Side-chain changes in a minibinder against the S1 domain of Nostoc ribonuclease E

The binder covers a patch of beta strands and neighbouring loops on the S1 motif domain of ribonuclease E from Nostoc sp., a surface that mixes hydrophobic, polar and charged residues. The binder itself is a helical protein of 84 residues.

Target sequence: GDIYLGVVENVLPGIDAAFVNIGDPERNGFIHVTDLGPLRLKRTAAAITELLAPQQKVLVQVMKEPTGTKGPRLTGNITLPGR

Starting binder sequence: MSKAELKRLARARIAAADQVMGDIGRLDPRVYAELLEEVHVRSRHALNGQKQPKAVLAKAVRDLGRTLAKLLRIRRRLQAIAAQ

Co-folded model of the target and the binder:
């Protein structure tokens, strides 16, 4: 999927996820703590509020394209097309 | 209900569902895990619906409202069990 430098808008500790603006505010993406990849750094048990803050810029990739009003699902595990 | 009012309701319900899910997670992690995908999808739908036609947003907010009502019933039940 496409890769973006996104901006974190909301961090939701109860569901361990964040909404990320990827350049289209109508289609904010969604990233769950288990999909953060390198954004988790060395903190394997950290809650999402300890890892991301509003307005933080994050490199993310679309895991699943949106359907209708559902925004894209995002990952911090960047995968480039292989040879 | 106006689109502005629906947007405020969407934000309120996203926040409420998040808080209740946090409580559920502390009470029973298995129940939390079973609910997570539904809450995730409905919250994303309501957030992104704010930039869609009013009717689409209204549906997203209603769907999230039904999910929120379900979460509140589950939390109440789990709290009662924990109090025994």
């Amino acid at each position: 999927g496409d890769i973006y430098l996104g901006v974190v808008e909301n961090v939701l500790p109860g569901i361990d996820a964040a909404f990320v603006n990827i350049g289209d505010p109508e289609r904010n993406g969604f990233i769950h703590v288990t999909d953060l990849g390198p954004l988790r750094l060395k903190r394997t048990a950290a809650a999402i509020t300890e890892l991301l803050a509003p307005q933080q810029k994050v490199l993310v990739q679309v895991m699943k394209e949106p359907t209708g009003t559902k925004g894209p699902r995002l990952t911090g595990n960047i995968t480039l097309p292989g040879r | 209900m106006s689109k502005a009012e629906l947007k405020r309701l969407a934000r309120a319900r996203i926040a409420a569902a998040d808080q209740v899910m946090g409580d559920i997670g502390r009470l029973d992690p298995r129940v939390y895990a079973e609910l997570l995908e539904e809450v995730h999808v409905r919250s994303r739908h309501a957030l992104n619906g704010q930039k869609q036609p009013k009717a689409v947003l209204a549906k997203a907010v209603r769907d999230l409202g039904r999910t929120l009502a379900k979460l509140l019933r589950i939390r109440r039940r789990l709290q009662a069990i924990a109090a025994q």

All structures and shifts in binding described here are computed, not measured. Each variant makes one change to the current lead, meaning the best binder so far, which at first is the starting design.

Ile14Pro changes a residue in the binder's first helix. The starting design has no reliable placement on the target, so what Ile14 touches is unknown. Once the proline is introduced, the design is predicted to become a weaker binder. The variant cannot be placed reliably either, though proline's tendency to disrupt helices is a plausible cause.

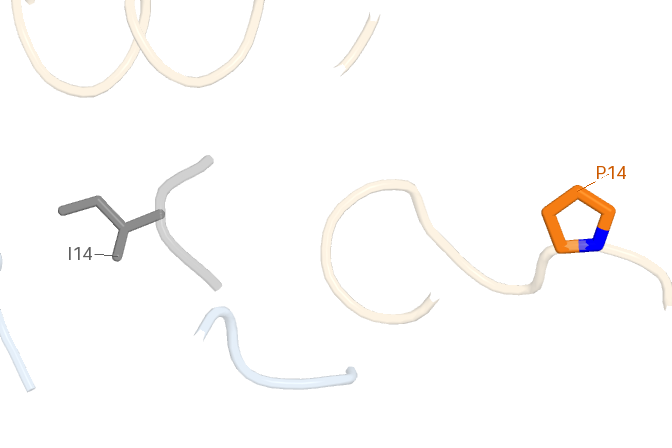
Ile14Pro, with the old binder laid onto the new pose, the old side chain gray and the new one orange; target residues, blue in the close-ups, are too distant to be drawn here. The close-ups each come from a single predicted structure, whose polar contacts are dashed; a bond that most other predictions lack is treated as absent in the text.

Met21Leu puts a branched side chain in place of a flexible one in the first helix, where the methionine's partners are likewise unknown. Predicted affinity is diminished versus the current lead. No trustworthy pose emerges to explain why.

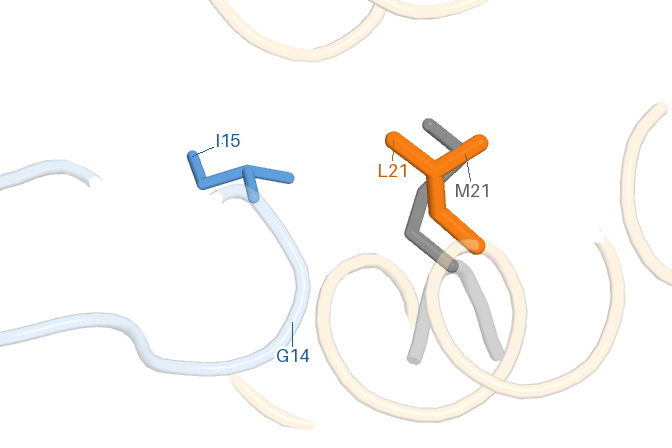
Met21Leu, with target residues Gly14 and Ile15.

Tyr32Ile removes an aromatic ring and its hydroxyl from the second helix, at a position with no established contacts. As far as predicted binding goes, the change is detrimental. How the variant meets the target is unresolved, so the loss cannot be traced to either group.

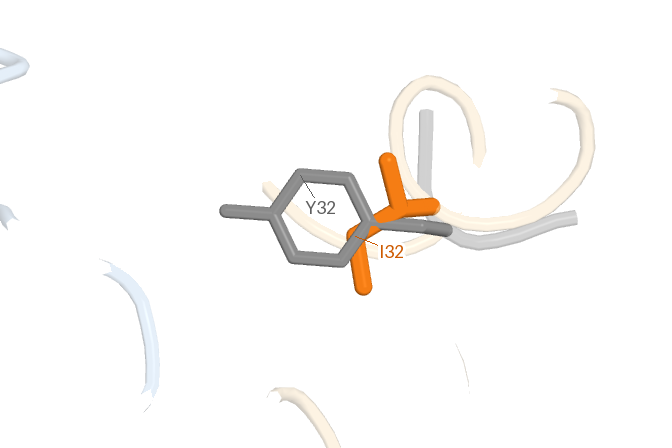
Tyr32Ile, with the old binder laid onto the new pose and no target residue near enough to draw.

Asp18Met replaces a first-helix carboxylate, its partners undetermined, with a longer, nonpolar side chain. Relative to the current lead, it makes the modelled interaction weaker. The complex is too uncertain to supply a reason.

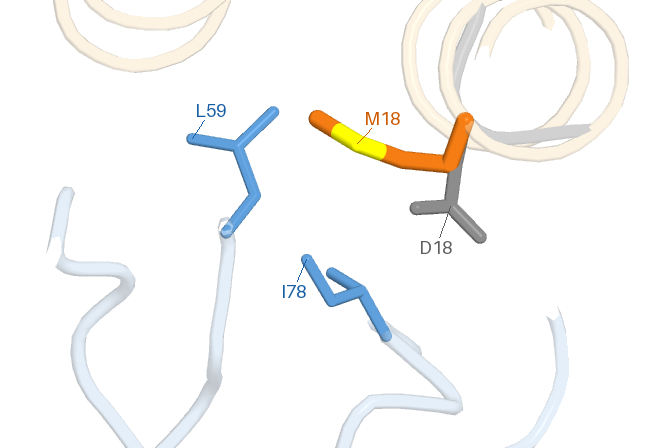
Asp18Met, with the old binder laid onto the new pose and target residues Leu59 and Ile78.

Asp18Glu keeps the negative charge of the same aspartate and extends it by one methylene group. In this model, the change appears to leave the binder worse at binding the target. There are no dependable contacts to read, but the result suggests that charge alone is not enough here.

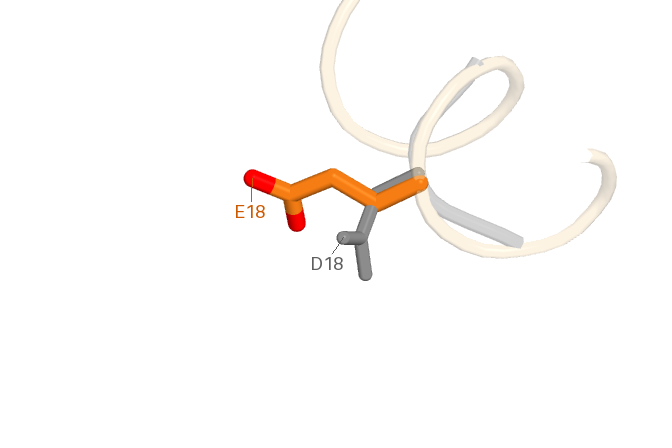
Asp18Glu, with the old binder laid onto the new pose and no target residue within drawing range.

Leu36Gln exchanges a second-helix leucine, whose contacts cannot be assigned, for a polar amide. In comparison to the current lead, the variant shows a predicted loss of affinity. Reduced hydrophobic packing is a possible reason, although the pose remains unsettled.

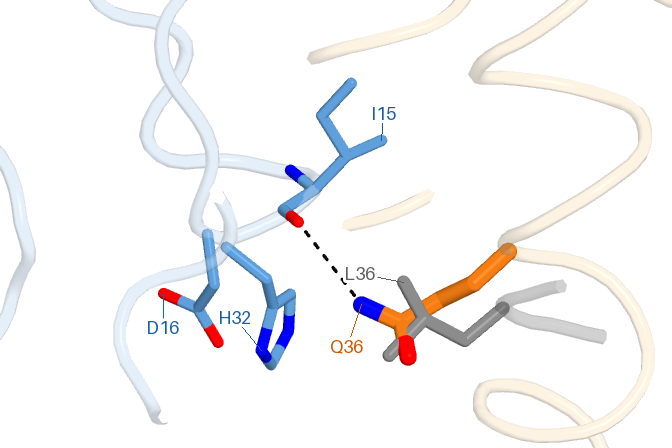
Leu36Gln, with target residues Ile15, Asp16 and His32.

Asp18Thr puts a small, neutral, branched side chain in place of the first-helix aspartate, still without known partners. With threonine introduced, the design is expected to bind more weakly, and its placement stays uncertain. Taken together, the methionine, glutamate and threonine variants suggest that this position prefers aspartate's combination of short reach and negative charge.

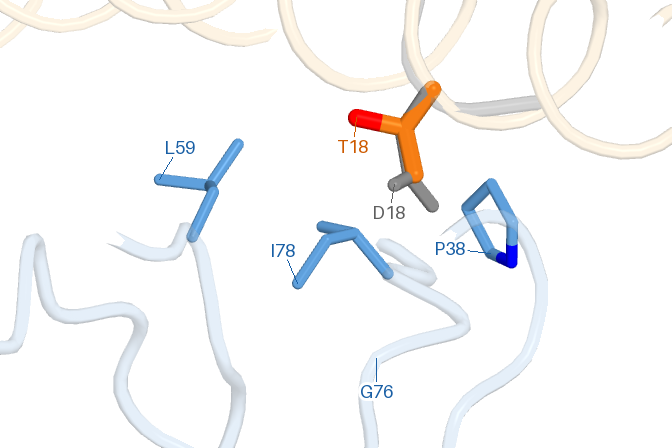
Asp18Thr, with the old binder laid onto the new pose and target residues Pro38, Leu59, Gly76 and Ile78.

Tyr32Thr keeps a hydroxyl in the second helix but on a much shorter side chain; the tyrosine's contacts are undefined. Computed affinity is diminished versus the current lead, which is still the starting design. No reliable pose accounts for this. Since neither isoleucine nor threonine substitutes well, the ring's size or reach may matter.

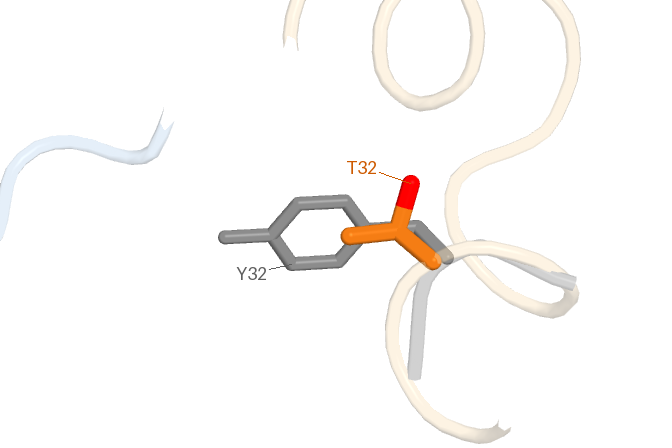
Tyr32Thr, with the old binder laid onto the new pose and no target residue close enough to show.

His45Glu places a negative charge on the second helix, replacing a histidine with no assignable contacts. For predicted binding, the change is greatly beneficial, and this variant becomes the current lead. The binder now takes a well-defined position, with Glu45 resting against target Lys70. An acidic side chain probably suits the surroundings of this positively charged loop residue better than histidine does, although the modelled contact is packing rather than a salt bridge.

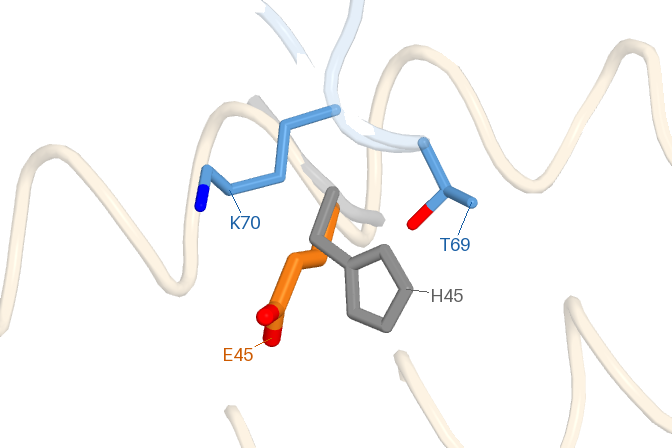
His45Glu, with target residues Thr69 and Lys70.

Val39Pro, made with Glu45 in place, alters a second-helix valine that lies against target Ile15. Relative to the current lead, it makes the predicted interaction far weaker and is not kept. The binder no longer has a dependable position on the target. Proline lacks the backbone NH needed for a helical hydrogen bond, so it probably distorts the helix that also carries Glu45.

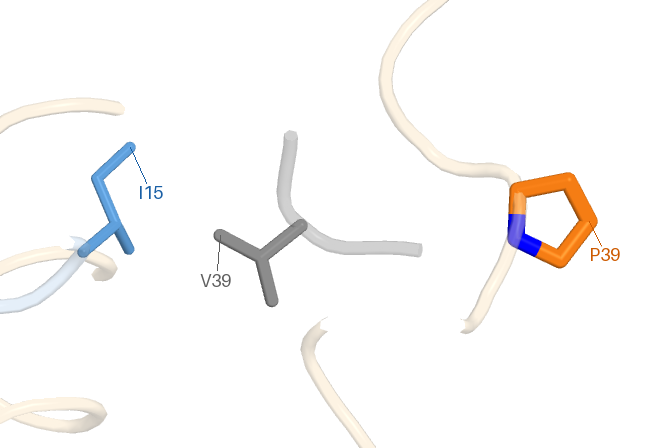
Val39Pro, with the variant laid onto the earlier design's pose and target residue Ile15.

Leu47Tyr enlarges a second-helix residue that touches Phe19 on a target strand. In this model, the change appears to leave the binder far better at binding the target, and the current lead now carries His45Glu + Leu47Tyr. The tyrosine keeps the contact with target Phe19 and also lies against Glu9, Val20 and Asn28. It hydrogen-bonds to target Glu9 and the backbone of target Asn21, while its own backbone bonds to target Asn28. The likely reason for the gain is that the ring preserves hydrophobic packing while the hydroxyl reaches polar groups that leucine cannot engage.

Other contacts shift as well. Binder Ile14 now meets target Phe19, and binder Arg44 comes close to the like charge of target Lys70. Binder Asn48 gains contact with target Thr69 but loses a hydrogen bond to the backbone of target Lys70.

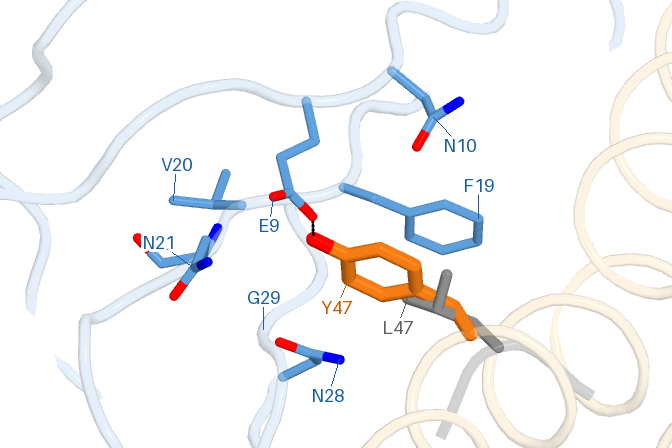
Leu47Tyr, with target residues Glu9, Asn10, Phe19, Val20, Asn21, Asn28 and Gly29.

His40Glu replaces a second-helix histidine that sits against target Ile15 and Phe30 and hydrogen-bonds to the Ile15 backbone. In comparison to the current lead, the variant shows essentially no change in predicted affinity, so histidine stays. Glu40 still touches Phe30 and forms a salt bridge with target Arg73, but both it and binder Val39 lose contact with Ile15. Binder Arg44 also ends up near the positive charge of Arg73. The gains and losses plausibly cancel.

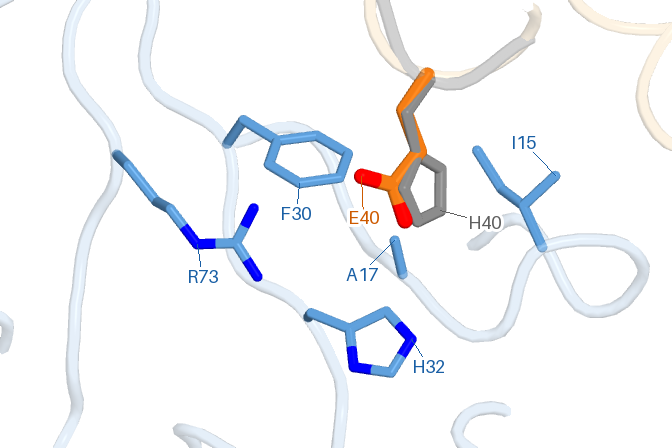
His40Glu, with target residues Ile15, Ala17, Phe30, His32 and Arg73.

Val41Asp puts a carboxylate where a second-helix valine leans on target Lys70. Once it is introduced, the design is predicted to bind neither appreciably tighter nor weaker, and the current lead stands. Asp41 keeps the contact and adds a salt bridge to Lys70, while binder Arg44 gains contact with target Phe19 and approaches target Arg73. That repulsion, or the cost of stripping water from the carboxylate, may offset the new ion pair.

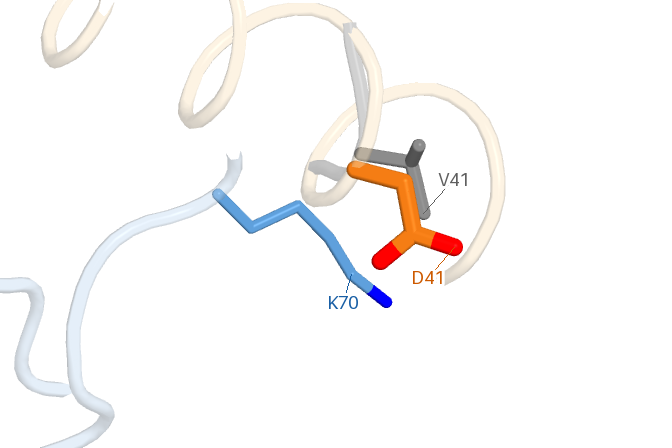
Val41Asp, with target residue Lys70.

Arg44Met removes a positive charge from the second helix. The arginine lies against target Phe30 and Lys70, close to the lysine's charge, and hydrogen-bonds to the backbone of target Gly71. Predicted affinity is diminished versus the current lead, so arginine is retained. Met44 touches target Phe19, Gly29, Phe30 and Lys70 without the repulsion, but makes no bond to Gly71. Binder Tyr47 trades packing against target Glu9 for packing and a hydrogen bond with target Asn10, and binder Asn48 reaches target Arg27. Binder Ile14 and Val39 lose touch with target Phe19 and Ile15, respectively. The lost backbone bond and packing seem to outweigh the gains.

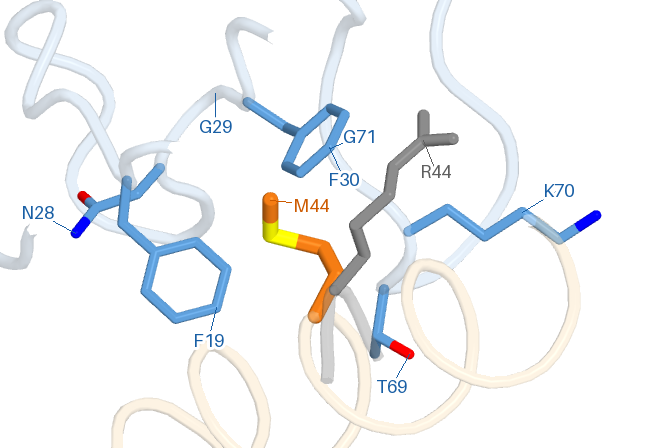
Arg44Met, with target residues Phe19, Asn28, Gly29, Phe30, Thr69, Lys70 and Gly71.

Asn48Leu swaps a second-helix amide for a hydrophobic side chain of similar size. The asparagine hydrogen-bonds to the backbones of target Asn28 and Thr69 and nestles against target Thr69, Lys70 and Gly71. As far as modelled binding goes, the change is severely detrimental, and it is dropped. Leu48 touches only Asn28, and binder Val41 and Arg44 both come away from Lys70. The amide probably ties two target loops to the helix through bonds that leucine cannot form.

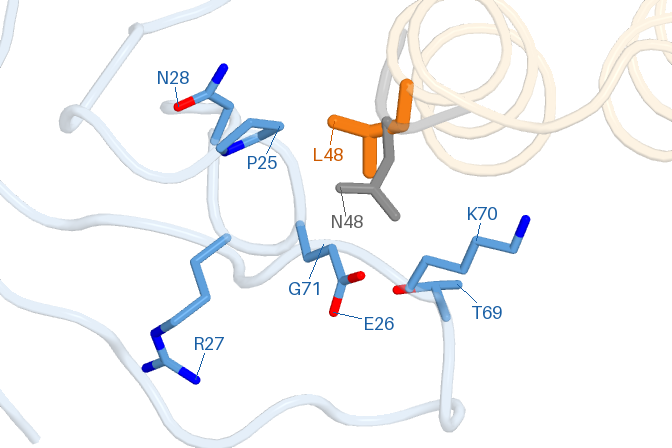
Asn48Leu, with target residues Pro25 through Asn28 and Thr69 through Gly71.

His40Phe puts a nonpolar ring in place of the second-helix histidine that contacts target Ile15 and Phe30 and bonds to the Ile15 backbone. Relative to the current lead, it makes the computed interaction weaker. Phe40 touches target Ile15 and His32, but the hydrogen bond and the Phe30 contact are gone, and binder Val39 parts from Ile15. Glutamate also gives up that bond, so the difference may be that phenylalanine offers no salt bridge in return.

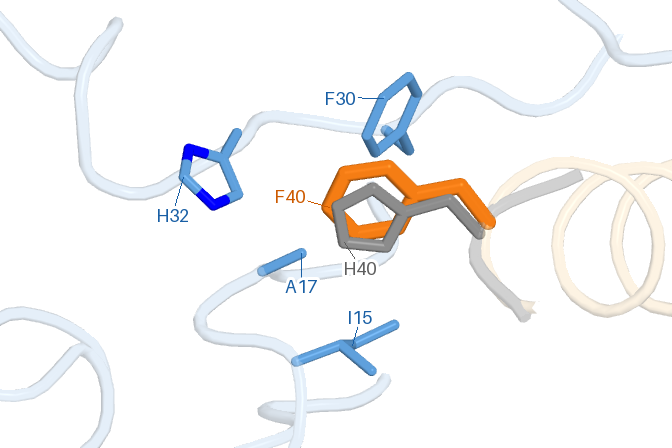
His40Phe, with target residues Ile15, Ala17, Phe30 and His32.

The best design overall carries His45Glu + Leu47Tyr. It is predicted to bind far better than the starting design, and its interface is modelled with confidence.

Final binder sequence: MSKAELKRLARARIAAADQVMGDIGRLDPRVYAELLEEVHVRSREAYNGQKQPKAVLAKAVRDLGRTLAKLLRIRRRLQAIAAQ

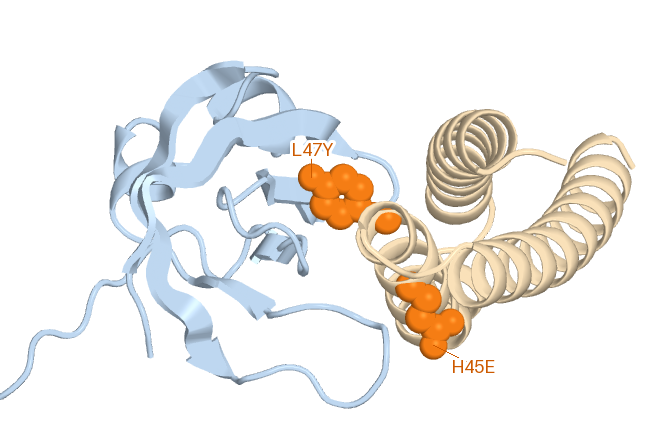
The whole final complex, with the target pale blue, the binder pale orange and the side chains changed by His45Glu + Leu47Tyr as orange spheres.

Against this target, the predictions favor a second helix that combines packing with hydrogen bonds to the target's backbone. Binder position 47 does best with tyrosine, which covers target Phe19 and reaches the polar groups beside it, and position 45 with glutamate next to target Lys70. Position 48 favors an amide that bridges the backbones of target Asn28 and Thr69, and position 44 an arginine that reaches target Gly71 despite the nearby positive charge. Position 40 accepts histidine or glutamate, each with a polar partner. Binder Lys51 and Gln52 add hydrogen bonds to the target loop around Glu26, though no variant tests them.

At the other end of the site, binder Met21, Leu36 and Val39 gather around target Ile15, and binder Ile14 covers target Leu12 and Phe19. Binder Asp18 bonds to the backbones of target Gly14 and Ile15, and binder Tyr32 to that of Gly14. The predictions favor keeping these hydrophobic residues, the short carboxylate and the tyrosine, although the final contacts only suggest why changes to the unplaced starting design fare worse. They disfavor proline within the helices and nonpolar replacements for side chains that bond to the target's backbone, and they give no net reward for the salt bridges added at positions 40 and 41.